The starting design is a nanobody (VHH) modelled against a largely helical face of an acyl carrier protein from Bacteroidota.

Target sequence: MEKFVNCFFELLDDTDKSLITSDTVFKELEEWTSILALSLIAMVDEVYDVTLDTDDIRDANKLEDLYRAIQQKM

Starting design: ELQLVESGGGLVQAGGSLTVSCAASGRGFSKYNLGWSRQAPGKERELVAVILTKFGTSYADTVKGRFTISRDNAKNTLYLQMNSLKPEDTAMYYCAALRFRRLRFVYWGQGTQVTVSG

In silico complex, binder last:
């Protein structure tokens, strides 16, 4: 979890680290865009060696939900 | 630096097929994760398909089973094969290239228009 939150934070350029926790509703972040979604999929492949699909992103609300989806694919 | 130019857009009848392409110029194409986004009039730009450096793919539910993303690293070209086109697929289609870690390495094309008439 902590590693995932840090990796997610590293995708961002203009968001305060204090806003990025396991409880963050990532789709409400100002920086959330189609490009960030691409960045997220790429990061998960590089770090966890799994392919996060758009259903996993669509169904997730918090960063914690994304992490659980990643764990299910490992 | 990487520059991206989309092409292949056009007018097509519902149920038809179309391939859009994205030609990249610059170095290191094979090291970029690639994607297609689209923006219909009055809508937000949405991610449609992704192909990673390891060739893993991801698709939006609205296009799954109809669209196929592929890349040719030898030709520095990204493709999106679109089959069974519907009027709601009408949009400006944009390619994007990203090194995995940071938004500052994002490159974006100018777009190619796809119009699907019923």
């Amino acid at each position: 979890m902590e590693k995932f939150v840090n990796c997610f934070f590293e995708l961002l350029d203009d968001t305060d680290k204090s806003l990025i926790t396991s409880d963050t509703v990532f789709k409400e972040l100002e920086e959330w865009t189609s490009i960030l979604a691409l960045s997220l999929i790429a990061m998960v492949d590089e770090v966890y060696d799994v392919t996060l699909d758009t259903d996993d992103i669509r169904d997730a609300n918090k960063l914690e939900d994304l992490y659980r989806a990643i764990q299910q694919k490992m | 630096e990487l520059q991206l130019v989309e092409s292949g857009g056009g007018l097509v009848q519902a149920g038809g097929s179309l391939t859009v392409s994205c030609a990249a110029s610059g170095r290191g194409f094979s090291k970029y994760n690639l994607g297609w986004s689209r923006q219909a009039p009055g809508k937000e730009r949405e991610l449609v398909a992704v192909i990673l450096t390891k060739f893993g793919t991801s698709y939006a539910d609205t296009v799954k089973g109809r669209f196929t993303i592929s890349r040719d690293n030898a030709k520095n070209t990204l493709y999106l094969q679109m089959n069974s086109l519907k009027p709601e697929d009408t949009a400006m289609y944009y390619c994007a290239a990203l090194r995995f870690r940071r938004l500052r390495f994002v490159y974006w094309g100018q777009g190619t228009q796809v119009t699907v008439s019923g």

Numbering is sequential along each chain, not by an antibody scheme. The binder's Leu47, Val50 and Leu98 gather around target Leu38, while its Phe100 lies against target Met43 and Glu46. Ser58 and Tyr59 in CDR2 hydrogen-bond to target Thr54, and binder Lys54, Asp61 and Lys64 form salt bridges with target Asp49, Arg58 and Asp55, respectively.

All structures and binding changes here are computed predictions, unconfirmed by experiment. Each trial makes replacements in the best binder so far, called the baseline.

## Trial 1: position 33

Asn33Phe in CDR1 underperforms the starting design in silico. Asparagine rests against target Ala42, whereas the variant cannot be placed reliably on the target. The ring may be too large to fit against this helix.

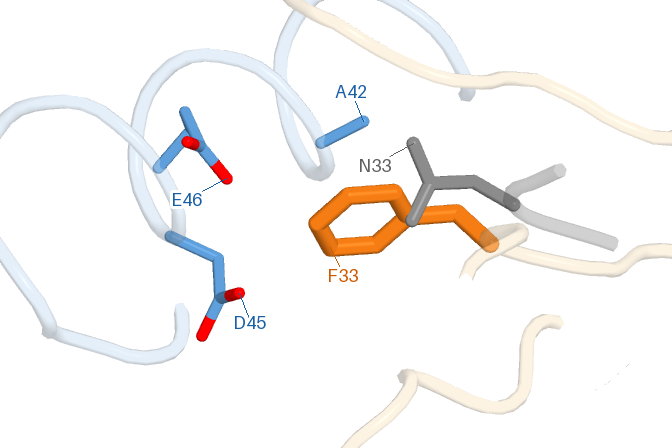
Asn33Phe, with the old side chain in gray, the new one in orange, and target Ala42, Asp45 and Glu46 in blue. The close-ups each come from a single predicted structure, whose polar contacts are dashed; the text counts only contacts that most of the models share.

## Trial 2: positions 59, 98 and 101

With Tyr59Leu, Leu98Ser and Arg101Tyr, predicted binding is reduced. In the baseline, Tyr59 bonds through its backbone, Arg101 has no stable partner, and Leu98 covers target Leu38 and Ser39. The variant has no dependable binding mode. Losing hydrophobic cover at 98 could contribute, but the replacements cannot be separated.

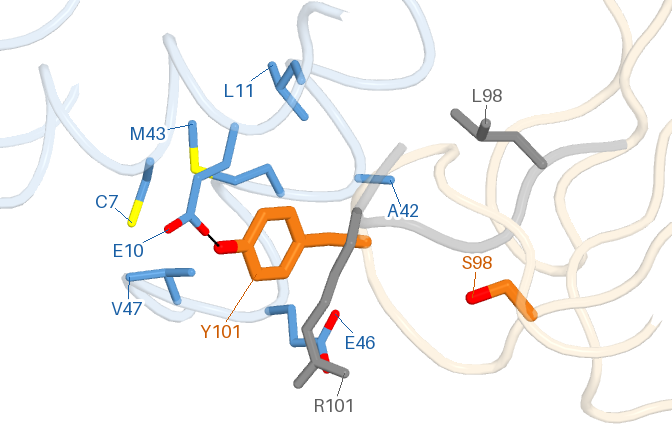
Arg101Tyr and Leu98Ser, with target Glu10, Leu11, Ala42, Met43 and Glu46.

## Trial 3: positions 56 and 98

Gly56Ser with Leu98Val outperforms the baseline in silico, and both are carried forward. Residue 56 still only grazes target Thr51. Valine keeps leucine's contacts with target Leu38 and Ser39, while binder Leu52 leaves target Ile41. The shorter side chain may fit better, though the contacts do not explain the gain.

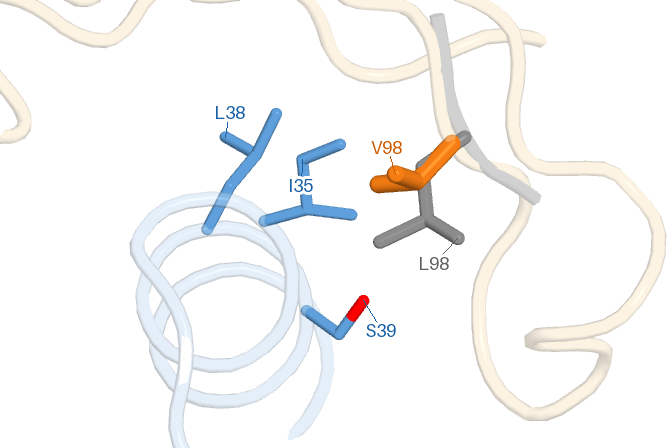
Leu98Val beside target Ile35, Leu38 and Ser39.

## Trial 4: position 58

Ser58Thr leaves predicted binding about unchanged and is not kept. Serine hydrogen-bonds to the backbone of target Leu52 and Thr54; threonine, with its extra methyl, rests on target Asp53 instead. Binder Phe100 also loses target Glu46. The gains and losses may cancel.

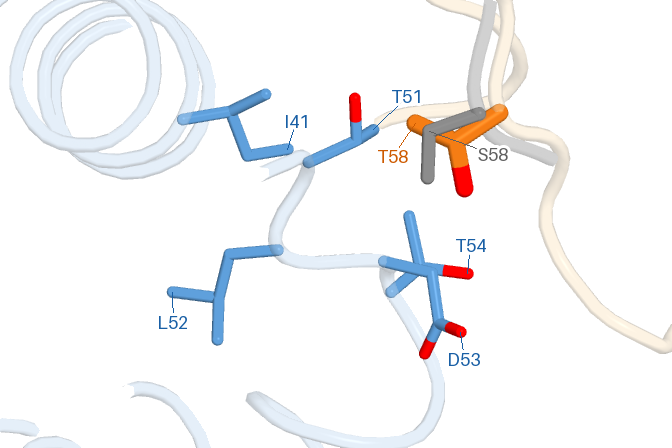
Ser58Thr beside target Leu52, Asp53 and Thr54.

## Trial 5: positions 58, 102 and 104

Combining Ser58Thr, Arg102Pro and Arg104Tyr improves predicted binding, and all three enter the baseline. Thr58 meets target Asp53 and bonds to the backbone of target Thr54. Residue 102 has no lasting contact in either form. Tyr104 trades arginine's salt bridge with target Asp13 for packing against target Leu11 and Ser39, plus a hydrogen bond to that serine.

Elsewhere, binder Asn33, Val98 and Phe100 gain target Glu46, Ala42 and Cys7, respectively, while some contacts lapse, including Val106 against target Ile35. Since Ser58Thr alone is neutral, the CDR3 replacements probably matter, perhaps because tyrosine suits a partly hydrophobic, partly polar patch.

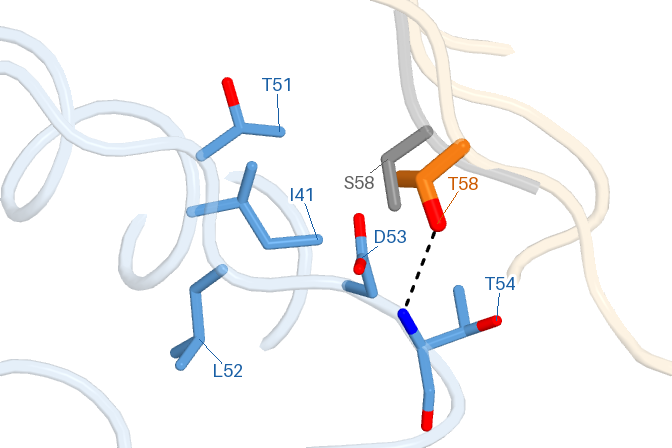
Ser58Thr with target Ile41 and the stretch from Thr51 to Thr54.

## Trial 6: position 103

Leu103Glu performs about level with the baseline in silico and is not adopted. Neither side chain engages the target steadily, which probably explains why the added charge matters little.

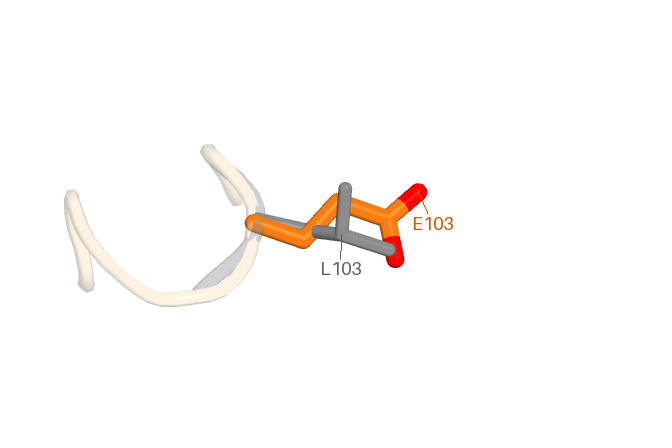
Leu103Glu, with no target residue near enough to be drawn.

## Trial 7: positions 59, 98 and 106

Tyr59Phe, Val98Tyr and Val106Tyr together sharply reduce predicted binding, and no reliable complex emerges. Val98 sits against target Leu38, Ser39 and Ala42, where tyrosine plausibly lacks room. Tyr59 bonds through its backbone and Val106 only skims the target, making them less obvious causes, though neither is excluded.

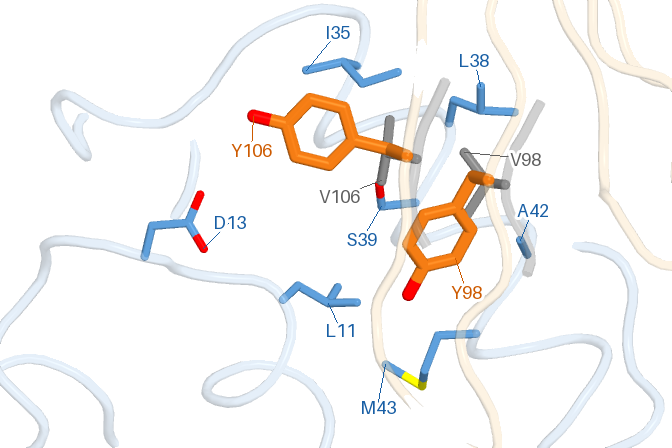
Val98Tyr and Val106Tyr, with target Ile35, Leu38, Ser39 and Ala42.

## Trial 8: position 52

Leu52Tyr in CDR2 underperforms by a wide margin in silico. Tyrosine retains leucine's contacts with target Asp45 and Thr51, reaches target Ile41 and hydrogen-bonds to the backbone of target Leu52. These added contacts do not explain the loss; accommodating the ring may carry a cost.

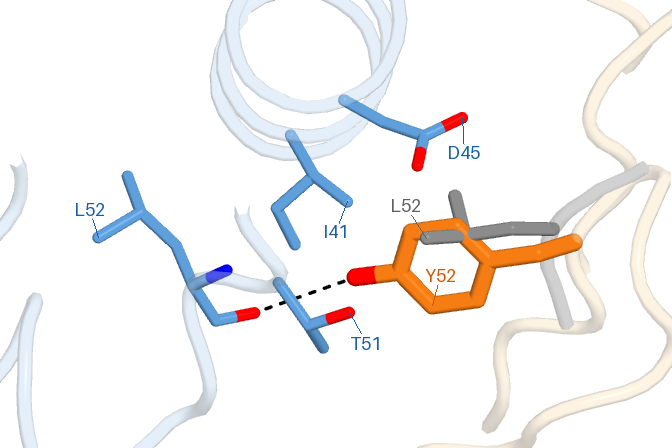
Leu52Tyr among target Ile41, Asp45, Thr51 and Leu52.

## Trial 9: position 54

After Lys54Gly, predicted binding is essentially unchanged, and the baseline keeps lysine. Glycine gives up salt bridges to target Asp45 and Asp49 and adds no steady contact. These charge pairs apparently contribute little, as is common where water competes for them.

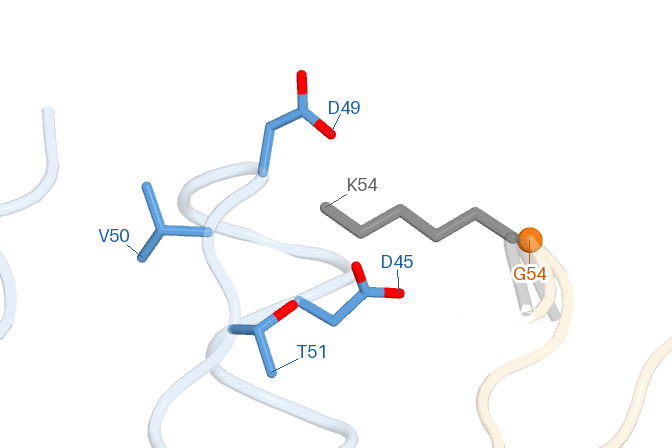
Lys54Gly near target Asp45, Asp49 and Thr51.

## Trial 10: positions 34 and 104

Pairing Leu34Tyr with Tyr104Arg reduces predicted binding. Binder residue 34 only brushes target Leu38 either way. Arginine regains the salt bridge to target Asp13 and bonds to the backbone of target Leu11, but loses target Ser39, while Val98 loses target Ala42. This suggests that tyrosine suits position 104 better, although Leu34Tyr may share responsibility.

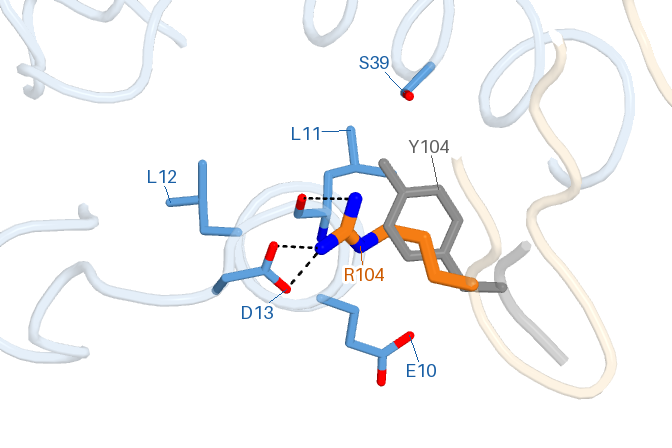
Tyr104Arg with target Leu11, Asp13 and Ser39.

## Trial 11: position 33

Asn33Ser outperforms in silico and joins the baseline. Serine stays against target Ala42 without asparagine's hydrogen bond to target Glu46, and Lys54 loses its salt bridge to target Asp45. Lost bonds do not explain an improvement, but together with Asn33Phe the result suggests that this spot favors a small side chain.

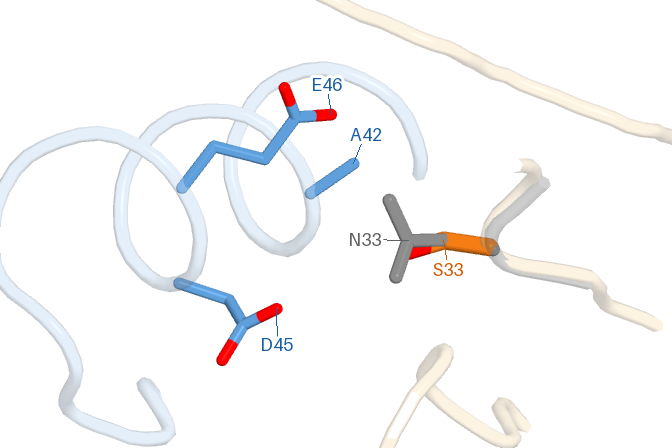
Asn33Ser beside target Ala42, Asp45 and Glu46.

## Trial 12: positions 52 and 58

With Leu52Asn and Thr58Val, predicted binding is reduced. Asparagine hydrogen-bonds to target Asp45 and Thr51, where leucine provides packing. Valine lies against target Asp53 and Thr54 but lacks the hydroxyl that bonds to the target backbone. Binder Leu47 also loses target Leu38. Either poorer hydrophobic packing or the missing hydroxyl could outweigh the new bonds.

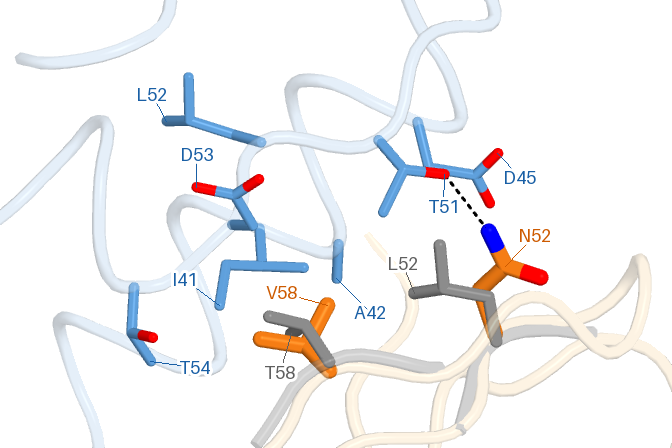
Thr58Val and Leu52Asn, with target Asp45, Thr51, Asp53 and Thr54.

## Trial 13: position 99

Arg99Phe underperforms the baseline in silico. Arginine makes only glancing contact with target Glu46, and phenylalanine finds no stable partner. However, neighboring Phe100 and Arg101 lose their backbone hydrogen bonds to target Glu46, and Phe100 leaves target Cys7. Arg99 may therefore help shape CDR3.

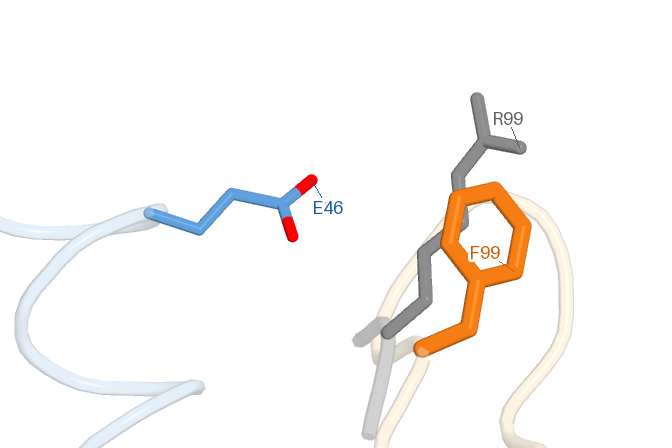
Arg99Phe near target Glu46.

## Trial 14: position 98

Val98Leu, a reversion, greatly reduces predicted binding. Both side chains contact target Leu38, Ser39 and Ala42, but with leucine, binder Ser33 loses target Ala42. The extra carbon may prop the surfaces apart. This isolates a preference for valine in the current baseline.

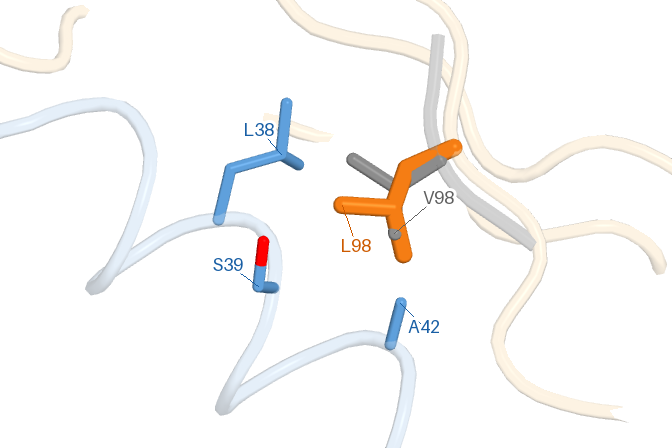
Val98Leu against target Leu38, Ser39 and Ala42.

## Trial 15: positions 98, 100 and 104

The combination of Val98Asn, Phe100Glu and Tyr104Asn underperforms heavily in silico, and its placement is uncertain. In the baseline, Phe100 nestles among target Cys7, Glu10, Leu11, Met43 and Val47. The polar replacements probably remove much of CDR3's hydrophobic packing, and glutamate may be repelled by target Glu10 and Glu46. Their individual shares are unknown.

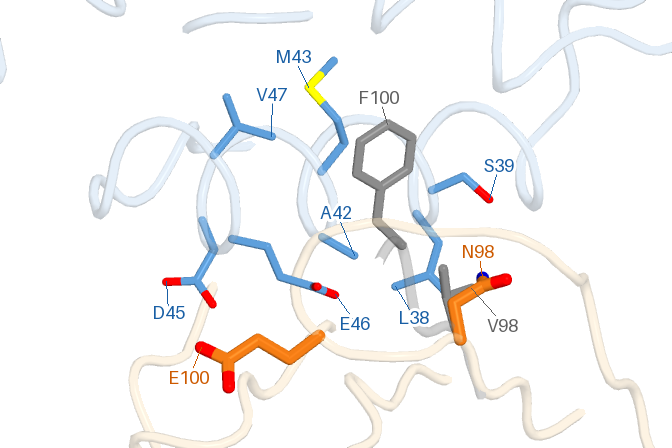
Phe100Glu and Val98Asn laid onto the earlier design's pose, with target Leu38, Ala42, Met43, Glu46 and Val47.

## Trial 16: positions 35 and 100

With Gly35Asn and Phe100Arg, predicted binding is far lower, and the model finds no convincing arrangement. Arginine might complement nearby target glutamates, but it is probably a poor substitute for a ring on a hydrophobic patch. Binder Gly35 lies at the edge of contact with target Leu38, so a side chain there could also cause crowding.

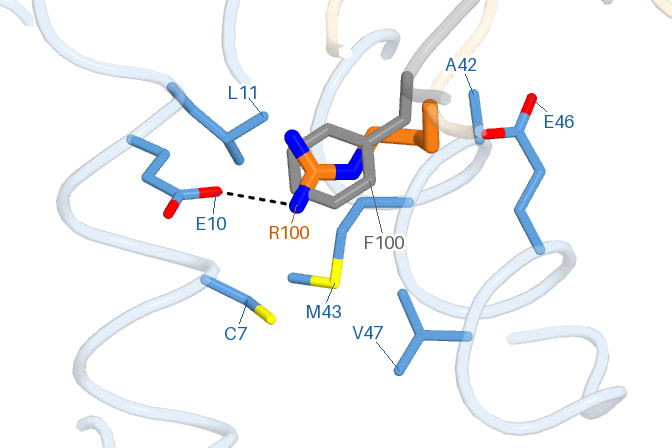
Phe100Arg with target Cys7, Glu10, Leu11, Met43 and Val47.

## Final design and target preferences

The best design is the baseline from trial 11, carrying Asn33Ser, Gly56Ser, Ser58Thr, Leu98Val, Arg102Pro and Arg104Tyr. It far outperforms the starting design in silico, and its interface is predicted with confidence.

Final design: ELQLVESGGGLVQAGGSLTVSCAASGRGFSKYSLGWSRQAPGKERELVAVILTKFSTTYADTVKGRFTISRDNAKNTLYLQMNSLKPEDTAMYYCAAVRFRPLYFVYWGQGTQVTVSG

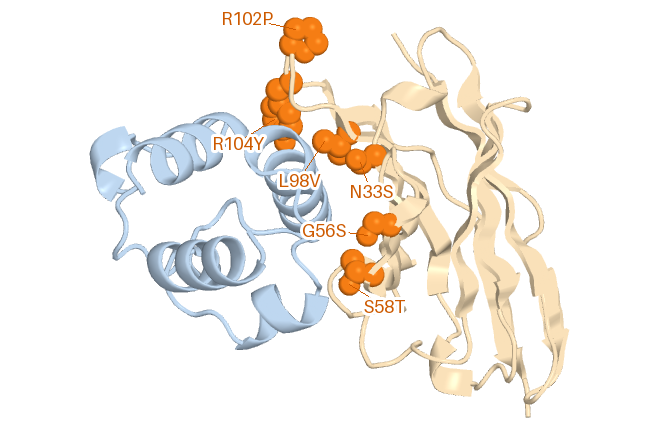
The whole final complex, with the target in pale blue, the binder in pale orange and side chains that differ from the start as orange spheres.

The predictions favor a close fit to the target helix bearing Leu38, Ser39 and Ala42, with compact valine at binder position 98 and small serine at 33, alongside Leu47 and Val50. They also favor aromatic CDR3 residues: Phe100 on the hydrophobic patch around target Met43, and Tyr104 against target Leu11 and Ser39, although that evidence comes from combined replacements. In CDR2, the favored pattern is leucine at 52 and a hydroxyl at 58 that can reach the target backbone. Arg99 appears worth keeping despite little direct contact, whereas positions 54 and 103 tolerate the replacements tried.

The predictions disfavor extra bulk at 33, 52 and 98 and, less certainly, polar residues at 98 or charged ones at 100. On this surface, modelled binding seems to depend more on side-chain fit than on additional hydrogen bonds or salt bridges.